# Designing an antibody Fv against an ArsD family protein

The target is an arsenic metallochaperone ArsD family protein from Macrococcus: MLVIYEDLSTVSDSDRFNIAMMINQLEQNHIEVTHYDIHEQPEAFNDPIKEIMQTEELPITVMNGEVIKTSAYLTQEEAGELIIVNQLHGIGKRCTTEGCH

The starting Fv, numbered sequentially along each chain: VH: DVQLQESGPSLVKPSQTLSLTCSVTGDTIIIDGVSWIRKFPGNRLEYMGYVSNDGNLFYNPSLKSRISITRDTSKNQYYLDLNSVTTEDTATYYCANTDLGYWGQGTLVTVSA VL: DIVLTQSPATLSVTPGNSVSLSCRASQSVYSLLHWYQQKSHESPRLLIKAFGQLASGIPSRFSGSGSGTDFTLSINSVETEDFGMYFCQQDSRLPLTFGGGTKLEIK

A model of the two together, with the target as the first chain:
Amino acid sequence: MLVIYEDLSTVSDSDRFNIAMMINQLEQNHIEVTHYDIHEQPEAFNDPIKEIMQTEELPITVMNGEVIKTSAYLTQEEAGELIIVNQLHGIGKRCTTEGCH
Amino acid sequence: DVQLQESGPSLVKPSQTLSLTCSVTGDTIIIDGVSWIRKFPGNRLEYMGYVSNDGNLFYNPSLKSRISITRDTSKNQYYLDLNSVTTEDTATYYCANTDLGYWGQGTLVTVSA
Amino acid sequence: DIVLTQSPATLSVTPGNSVSLSCRASQSVYSLLHWYQQKSHESPRLLIKAFGQLASGIPSRFSGSGSGTDFTLSINSVETEDFGMYFCQQDSRLPLTFGGGTKLEIK
């Protein structure tokens, strides 16, 4: 399960569609995506997420309890890589902006 | 100051391919992709699909493998092909950038024998 | 697909009165709901963007409210140019989906 902690009010209208395409790609490949917006579901932002937010910007993406990206959404390419890794049952950390491998 | 305009045939026979062109003029740099949307008789709107200038694609599963959306960004043109049409495909077809709220004027396509 | 249900289907109003149009989503679309006006033989015109923001060039008598599943378009003091069709649209999930529309007509 993938969880996105986000602030949709800061996402540009043009980027919003690309994010929807990325999420659709994940869900078509059986990766359930849950969204928490800081203004709509502030109570979902627990203490671990709030701690990360002191040094990182939203969005924060968590896969099976592990933070895999901060300060940017997954790209469609990164979502594709995550799908491949998930199918192999080896969930590797894939970070592009924040440097996880 | 962006304008989108649909062009193509207004009458198509069943089993043929419906082919439409969307031409974008004006401040074209602000358009990063185009959606195709159709309005059936009775005012029901259906989102058909999308292509970005980077080549990212979405097709509505309701159209299965009948739909193809392509583009030529150097011409600021986007293309819709809908294969194997039936009378149920009679609709007004729009190209749009829904993020910015730009829509073409629409073109009515009638599928009739 | 996210189903958007608009009500009423038709709304008759005397110019000068105020109206509210409803859009209900089958699941949360957060605040990612848009409102369009479409008059006969015209393309859709964006009125309200996501988060209830008024689109550029739209009169302030239009306003959007709501989040989650229940949304309202309000028109304060309806003018004769406001008659036509009104659609809601969500962009939280693909495919993008539209409501069935509300026809606003003169009483």

All structures and binding effects here are model predictions, and experiments might show something different.

## Glycine in place of VL Tyr30

Q: Will this CDR-L1 replacement let the binder engage the target more strongly?

A: No, less strongly, by prediction. Neither the starting design nor the mutant can be placed reliably on the target, so contacts cannot explain the drop. The starting design remains the baseline, the best design so far.

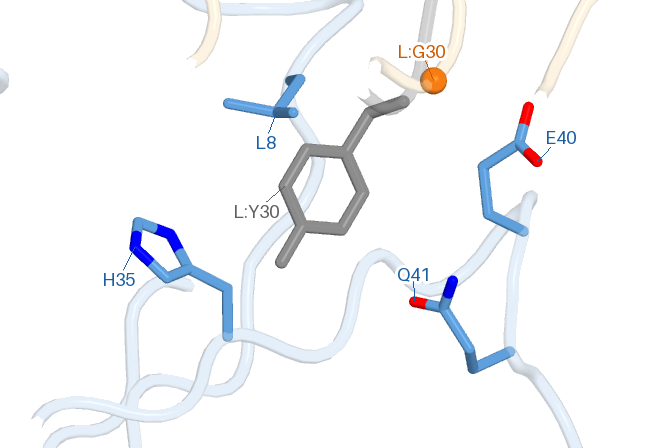
Glycine (orange) in place of VL Tyr30 (gray), with target Leu8, His35, Glu40 and Gln41 (blue). Throughout, dashed lines are the polar contacts of just the one model drawn; only those that persist from model to model count as bonds in the text.

## Asparagine in place of VH Asp99

Q: Say we engineer this into CDR-H3. Gain, loss, or no real change in binding?

A: A predicted gain. The complex now has a credible pose, with Asn99 grazing target Asp13 and Ser14. Swapping an acid for a neutral amide may relieve repulsion from Asp13. This mutant becomes the baseline.

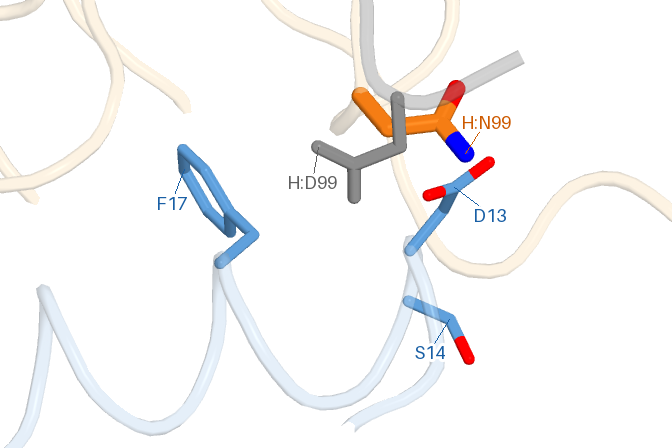
Asparagine in place of VH Asp99, with target Asp13, Ser14 and Phe17.

## Tyrosine in place of VL Leu94

Q: Is this CDR-L3 mutant a stronger binder, a weaker binder, or unchanged?

A: A far weaker binder, as modelled. Leu94 rests against target Phe17, Ala20 and Met21, a hydrophobic patch on a helix. With tyrosine the pose becomes uncertain, perhaps because the rigid ring fits that patch poorly. Leucine stays.

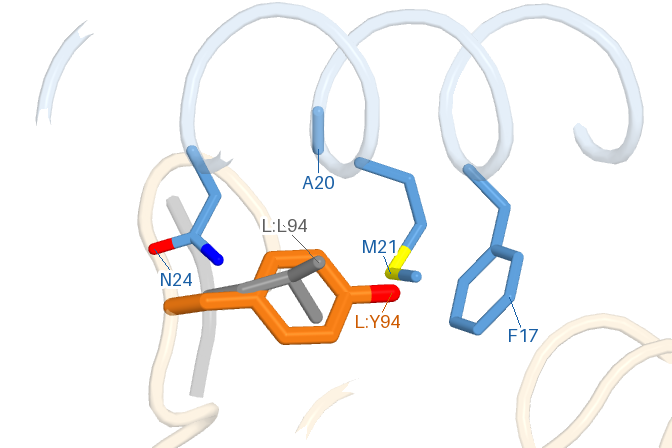
Tyrosine in place of VL Leu94, with target Phe17, Ala20, Met21 and Asn24.

## Leucine in place of VL Tyr30

Q: How does this replacement affect complex formation?

A: Complex formation is predicted to be disfavoured. Tyr30 lies against target Leu8, His35, Asp37 and Glu40 and hydrogen-bonds to the His35 backbone. Leucine, shorter and lacking a hydroxyl, keeps only Leu8 and Glu40. VL Ser31 gains a hydrogen bond to target Glu40 and VL Arg93 meets target Ile23, apparently without compensating. Tyrosine stays.

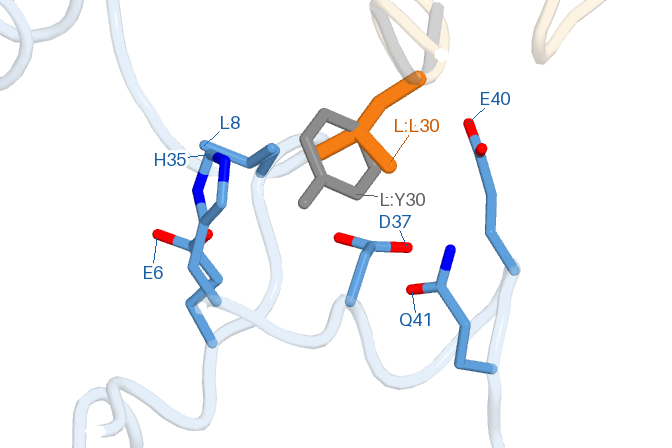
Leucine in place of VL Tyr30, with target Leu8, His35, Asp37 and Glu40.

## Aspartate in place of VH Asn56

Q: Will this CDR-H2 replacement strengthen the binder's hold?

A: No, the predicted hold is about as strong. Asparagine leans on target Gln76, whereas the similarly sized aspartate hydrogen-bonds to it. The cost of partly burying a charge may offset that bond. Asn56 is retained.

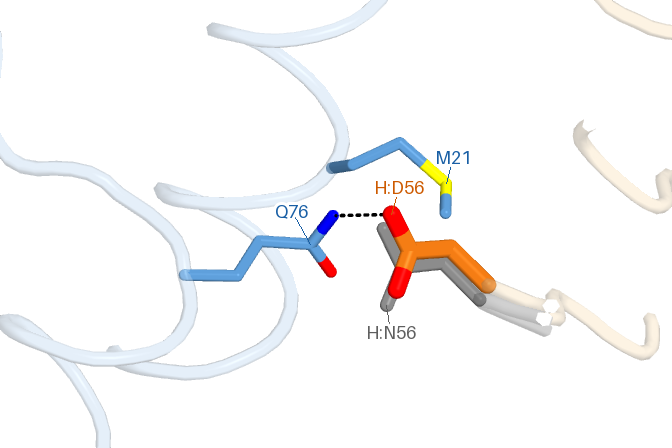
Aspartate in place of VH Asn56, with target Met21 and Gln76.

## Isoleucine in place of VL Leu96

Q: Suppose we put this into CDR-L3. Gain, loss, or no real change?

A: A predicted loss. Leu96 touches target Phe17, while the mutant has no dependable pose. Isoleucine is similarly hydrophobic but branches closer to the backbone, so shape probably matters here. The baseline stands.

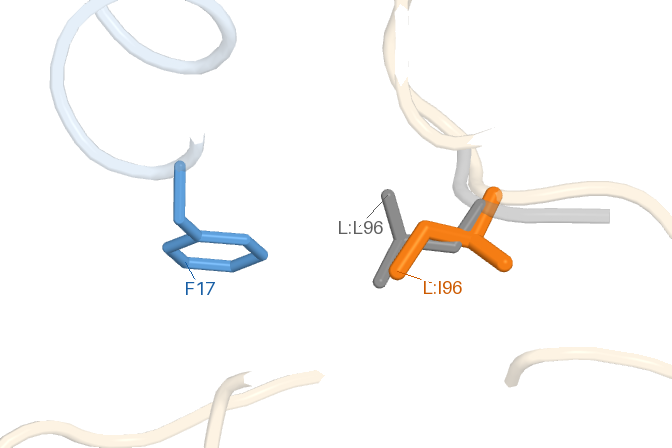
Isoleucine in place of VL Leu96, with target Phe17.

## Tyrosine in place of VL Ser92

Q: Which bin fits this CDR-L3 mutant: stronger binder, weaker binder, or no change?

A: Stronger binder, by prediction. Serine only brushes target Ala20, but tyrosine reaches target His35, and neighbouring VL Arg93 settles against target Ile23. The added packing may account for the gain in this baseline. Tyr92 is carried forward.

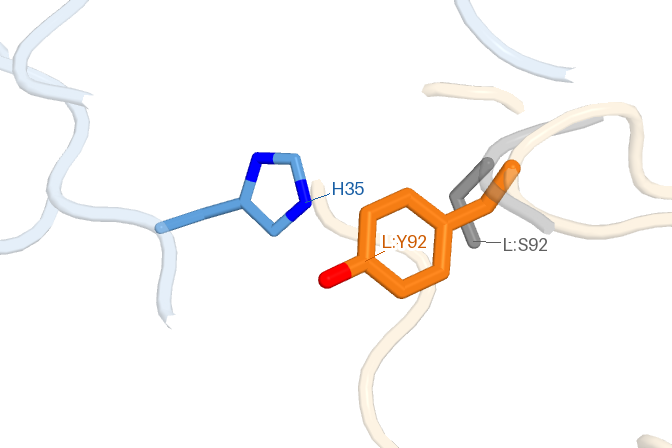
Tyrosine in place of VL Ser92, with target His35.

## Tyrosine in place of VL Leu32

Q: What does this CDR-L1 replacement do to complex formation?

A: Complex formation is predicted to be strongly disfavoured. Leu32 sits against target Leu8 and Arg16, and with tyrosine no reliable pose emerges. The ring may lack room among its present neighbours. The baseline keeps leucine.

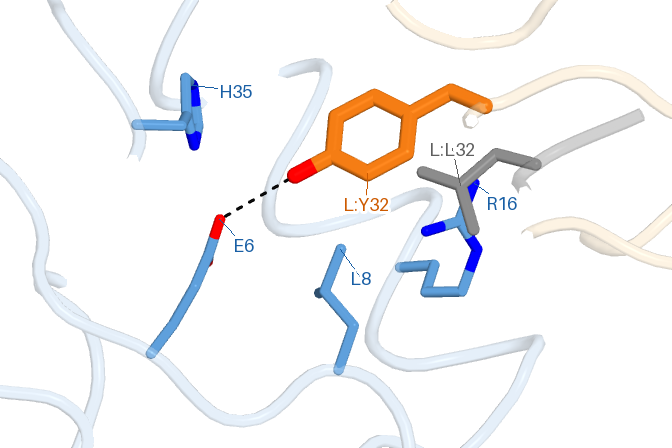
Tyrosine in place of VL Leu32, with target Glu6, Leu8, Arg16 and His35.

## Glycine in place of VL Asp91

Q: Will this CDR-L3 replacement let the binder engage more strongly?

A: Yes, more strongly, in the model. Asp91 only skims target Arg16 and Ala20. Glycine makes no lasting target contact, but VL Phe51 now meets Arg16. Removing a poorly engaged charged side chain may let the surrounding loops settle better. Gly91 joins the baseline.

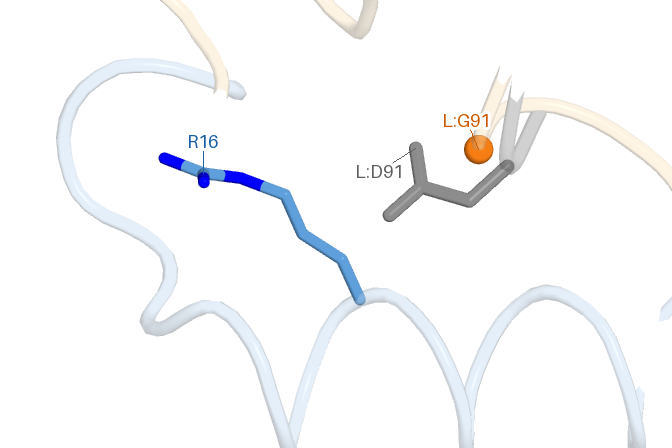
Glycine in place of VL Asp91, with target Arg16.

## Tryptophan in place of VL Leu94

Q: Say we engineer this in. Gain, loss, or no real change in binding?

A: A large predicted loss. Leucine now contacts target Phe17, Ala20, Met21 and Asn24, and tryptophan misses Ala20. VH Phe58 also leaves target Asn24, while VL Arg93 loses its packing with target Ile23 and its hydrogen bond to target His35. Although VH Asp32 gains a hydrogen bond to target Ser14, the bulky ring seems to unseat its neighbours. Leucine stays.

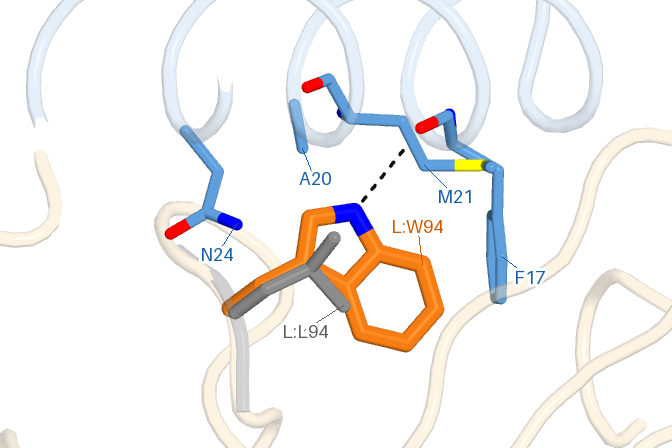
Tryptophan in place of VL Leu94, with target Phe17, Ala20, Met21 and Asn24.

## Serine in place of VL Tyr92

Q: Sort this reversion: stronger binder, weaker binder, or no change?

A: No real change is predicted. With Gly91 present, Tyr92 only grazes target Ala20 and His35. Serine still brushes Ala20, and VL Tyr30 takes up packing against His35. The value of tyrosine here appears to depend on its surroundings. The baseline keeps Tyr92.

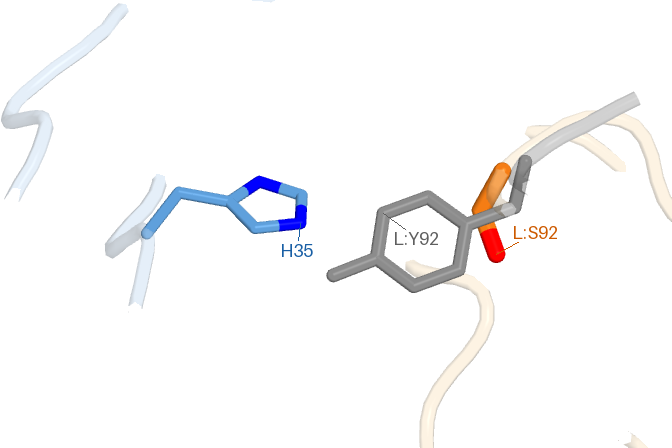
Serine in place of VL Tyr92, with target His35.

## Isoleucine in place of VH Phe58

Q: What is the outcome of this CDR-H2 replacement for complex formation?

A: Complex formation is predicted to be disfavoured. Phenylalanine spans target Met21 and Asn24, whereas isoleucine reaches only Met21. The broad ring probably covers this part of the helix better. Phe58 stays.

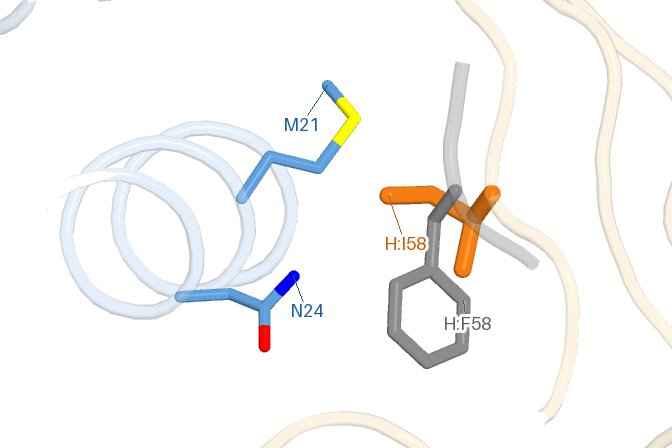
Isoleucine in place of VH Phe58, with target Met21 and Asn24.

## Aspartate in place of VH Tyr50

Q: Will this CDR-H2 mutant engage the target more strongly?

A: No, far less strongly, as computed. Tyr50 presses against target Phe17 and Met21, and the mutant cannot be positioned with confidence. Aspartate likely both removes that packing and puts a charge beside nonpolar side chains. The baseline stands.

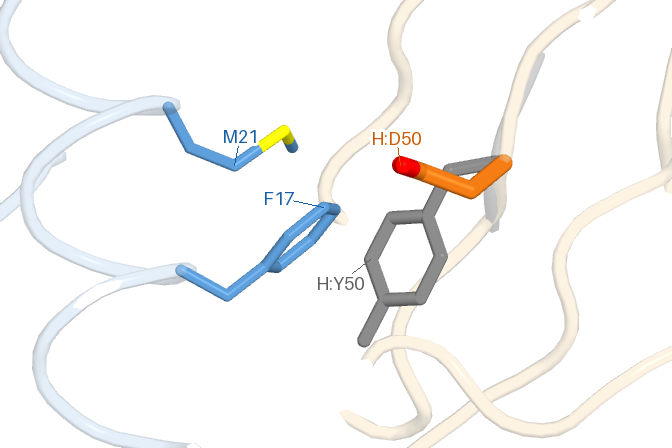
Aspartate in place of VH Tyr50, overlaid on the baseline's pose, with target Phe17 and Met21.

## Threonine in place of VL Leu94

Q: Suppose we build this in. Gain, loss, or no real change?

A: A large predicted loss. Leucine's contacts with target Phe17, Ala20, Met21 and Asn24 give way to an uncertain pose. Threonine is probably too short and polar for the patch, so going smaller serves no better than adding a ring. Leucine stays.

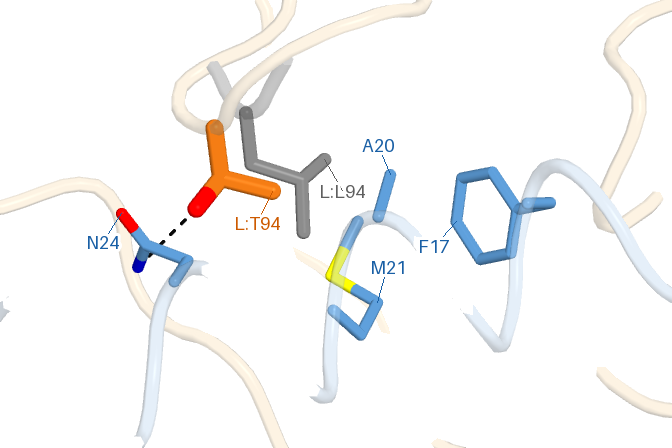
Threonine in place of VL Leu94, with target Phe17, Ala20, Met21 and Asn24.

## Tyrosine in place of VL Leu32, alongside Gly91

Q: On the current baseline, does this give a stronger binder, a weaker binder, or no change?

A: A stronger binder, by prediction. Tyrosine keeps leucine's packing against target Arg16 and adds hydrogen bonds to the backbone of target Leu8 and Val11. VL His34 and the VL Ala50 backbone now hydrogen-bond to target Asp13, and the VL Tyr92 backbone to Arg16. In exchange, VL Phe51 leaves Leu8 and Arg16, and VL Arg93 leaves target Ile23.

This mutant differs from the earlier Tyr32 mutant only in having glycine in place of VL Asp91, which may make room for the ring. It becomes the baseline.

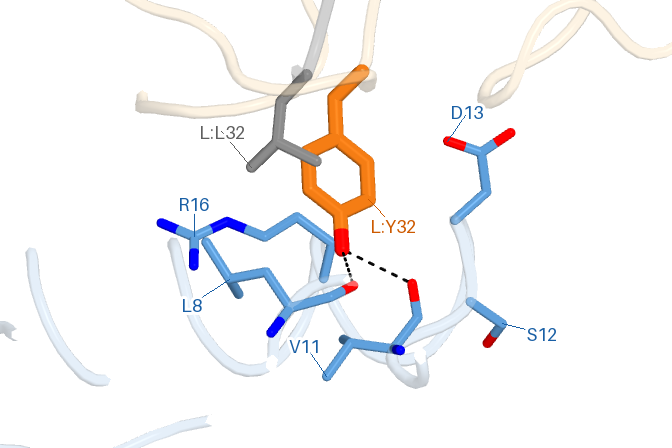
Tyrosine in place of VL Leu32, with target Leu8, Val11, Ser12, Asp13 and Arg16.

## Tyrosine in place of VH Phe58

Q: How does complex formation respond to this replacement?

A: It is predicted to be essentially unaffected. Either ring covers target Met21 and Asn24, and new packing between VL His34 and target Asp13 brings no clear benefit. The ring seems to matter more than the hydroxyl. Phe58 is retained.

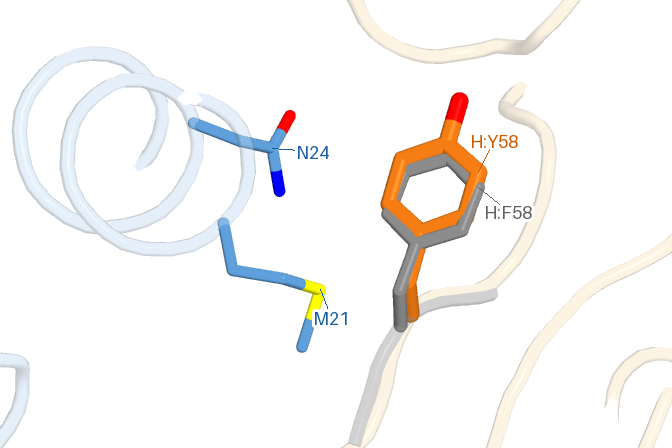
Tyrosine in place of VH Phe58, with target Met21 and Asn24.

## Lysine in place of VL Leu94

Q: Will this replacement tighten the binder's grip?

A: No, the predicted grip is far weaker. Leucine nestles against target Phe17, Ala20 and Met21, while the mutant has no trustworthy pose. A long, charged side chain presumably suits this hydrophobic patch poorly. Leucine stays.

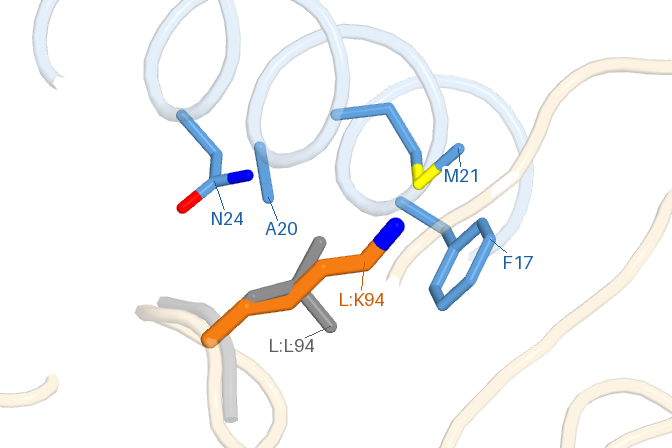
Lysine in place of VL Leu94, overlaid on the baseline's pose, with target Phe17, Ala20, Met21 and Asn24.

## The resulting design

The best design carries VH Asn99 and VL Tyr32, Gly91 and Tyr92. It is predicted to bind far better than the starting Fv, with a confidently modelled interface.

Its sequence: VH: DVQLQESGPSLVKPSQTLSLTCSVTGDTIIIDGVSWIRKFPGNRLEYMGYVSNDGNLFYNPSLKSRISITRDTSKNQYYLDLNSVTTEDTATYYCANTNLGYWGQGTLVTVSA VL: DIVLTQSPATLSVTPGNSVSLSCRASQSVYSYLHWYQQKSHESPRLLIKAFGQLASGIPSRFSGSGSGTDFTLSINSVETEDFGMYFCQQGYRLPLTFGGGTKLEIK

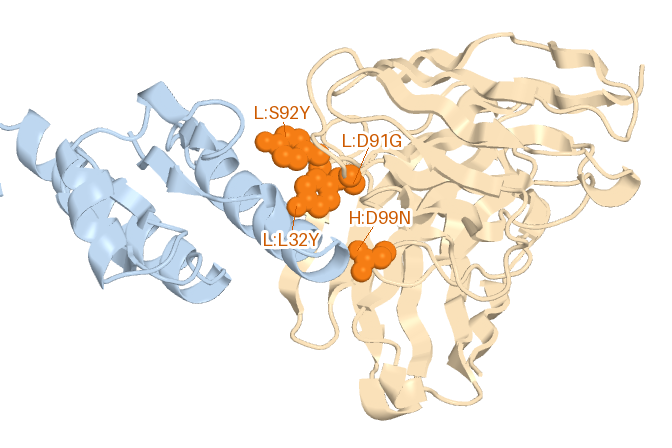
The final complex, with the target pale blue, the binder pale orange and side chains that differ from the start as orange spheres.

## What this target wants

The predictions favour well-fitted hydrophobic cover for target Phe17, Ala20, Met21 and Asn24. That means leucine at VL 94, leucine over isoleucine at VL 96, tyrosine at VH 50 and an aromatic ring at VH 58.

Around target Leu8 to Arg16, they favour side chains that both pack and hydrogen-bond: tyrosine at VL 30, and tyrosine at VL 32 when paired with Gly91. VL His34 and the backbones of VL Ala50 and Tyr92 add hydrogen bonds, and VL Arg93 forms a salt bridge with target Glu27. VH 56 accepts asparagine or aspartate, and VL 92 accepted serine or tyrosine in the Gly91, Leu32 setting.

They disfavour aspartate at VH 50, VH 99 and VL 91, smaller side chains at VL 30, and aromatic, small polar or charged replacements at VL 94.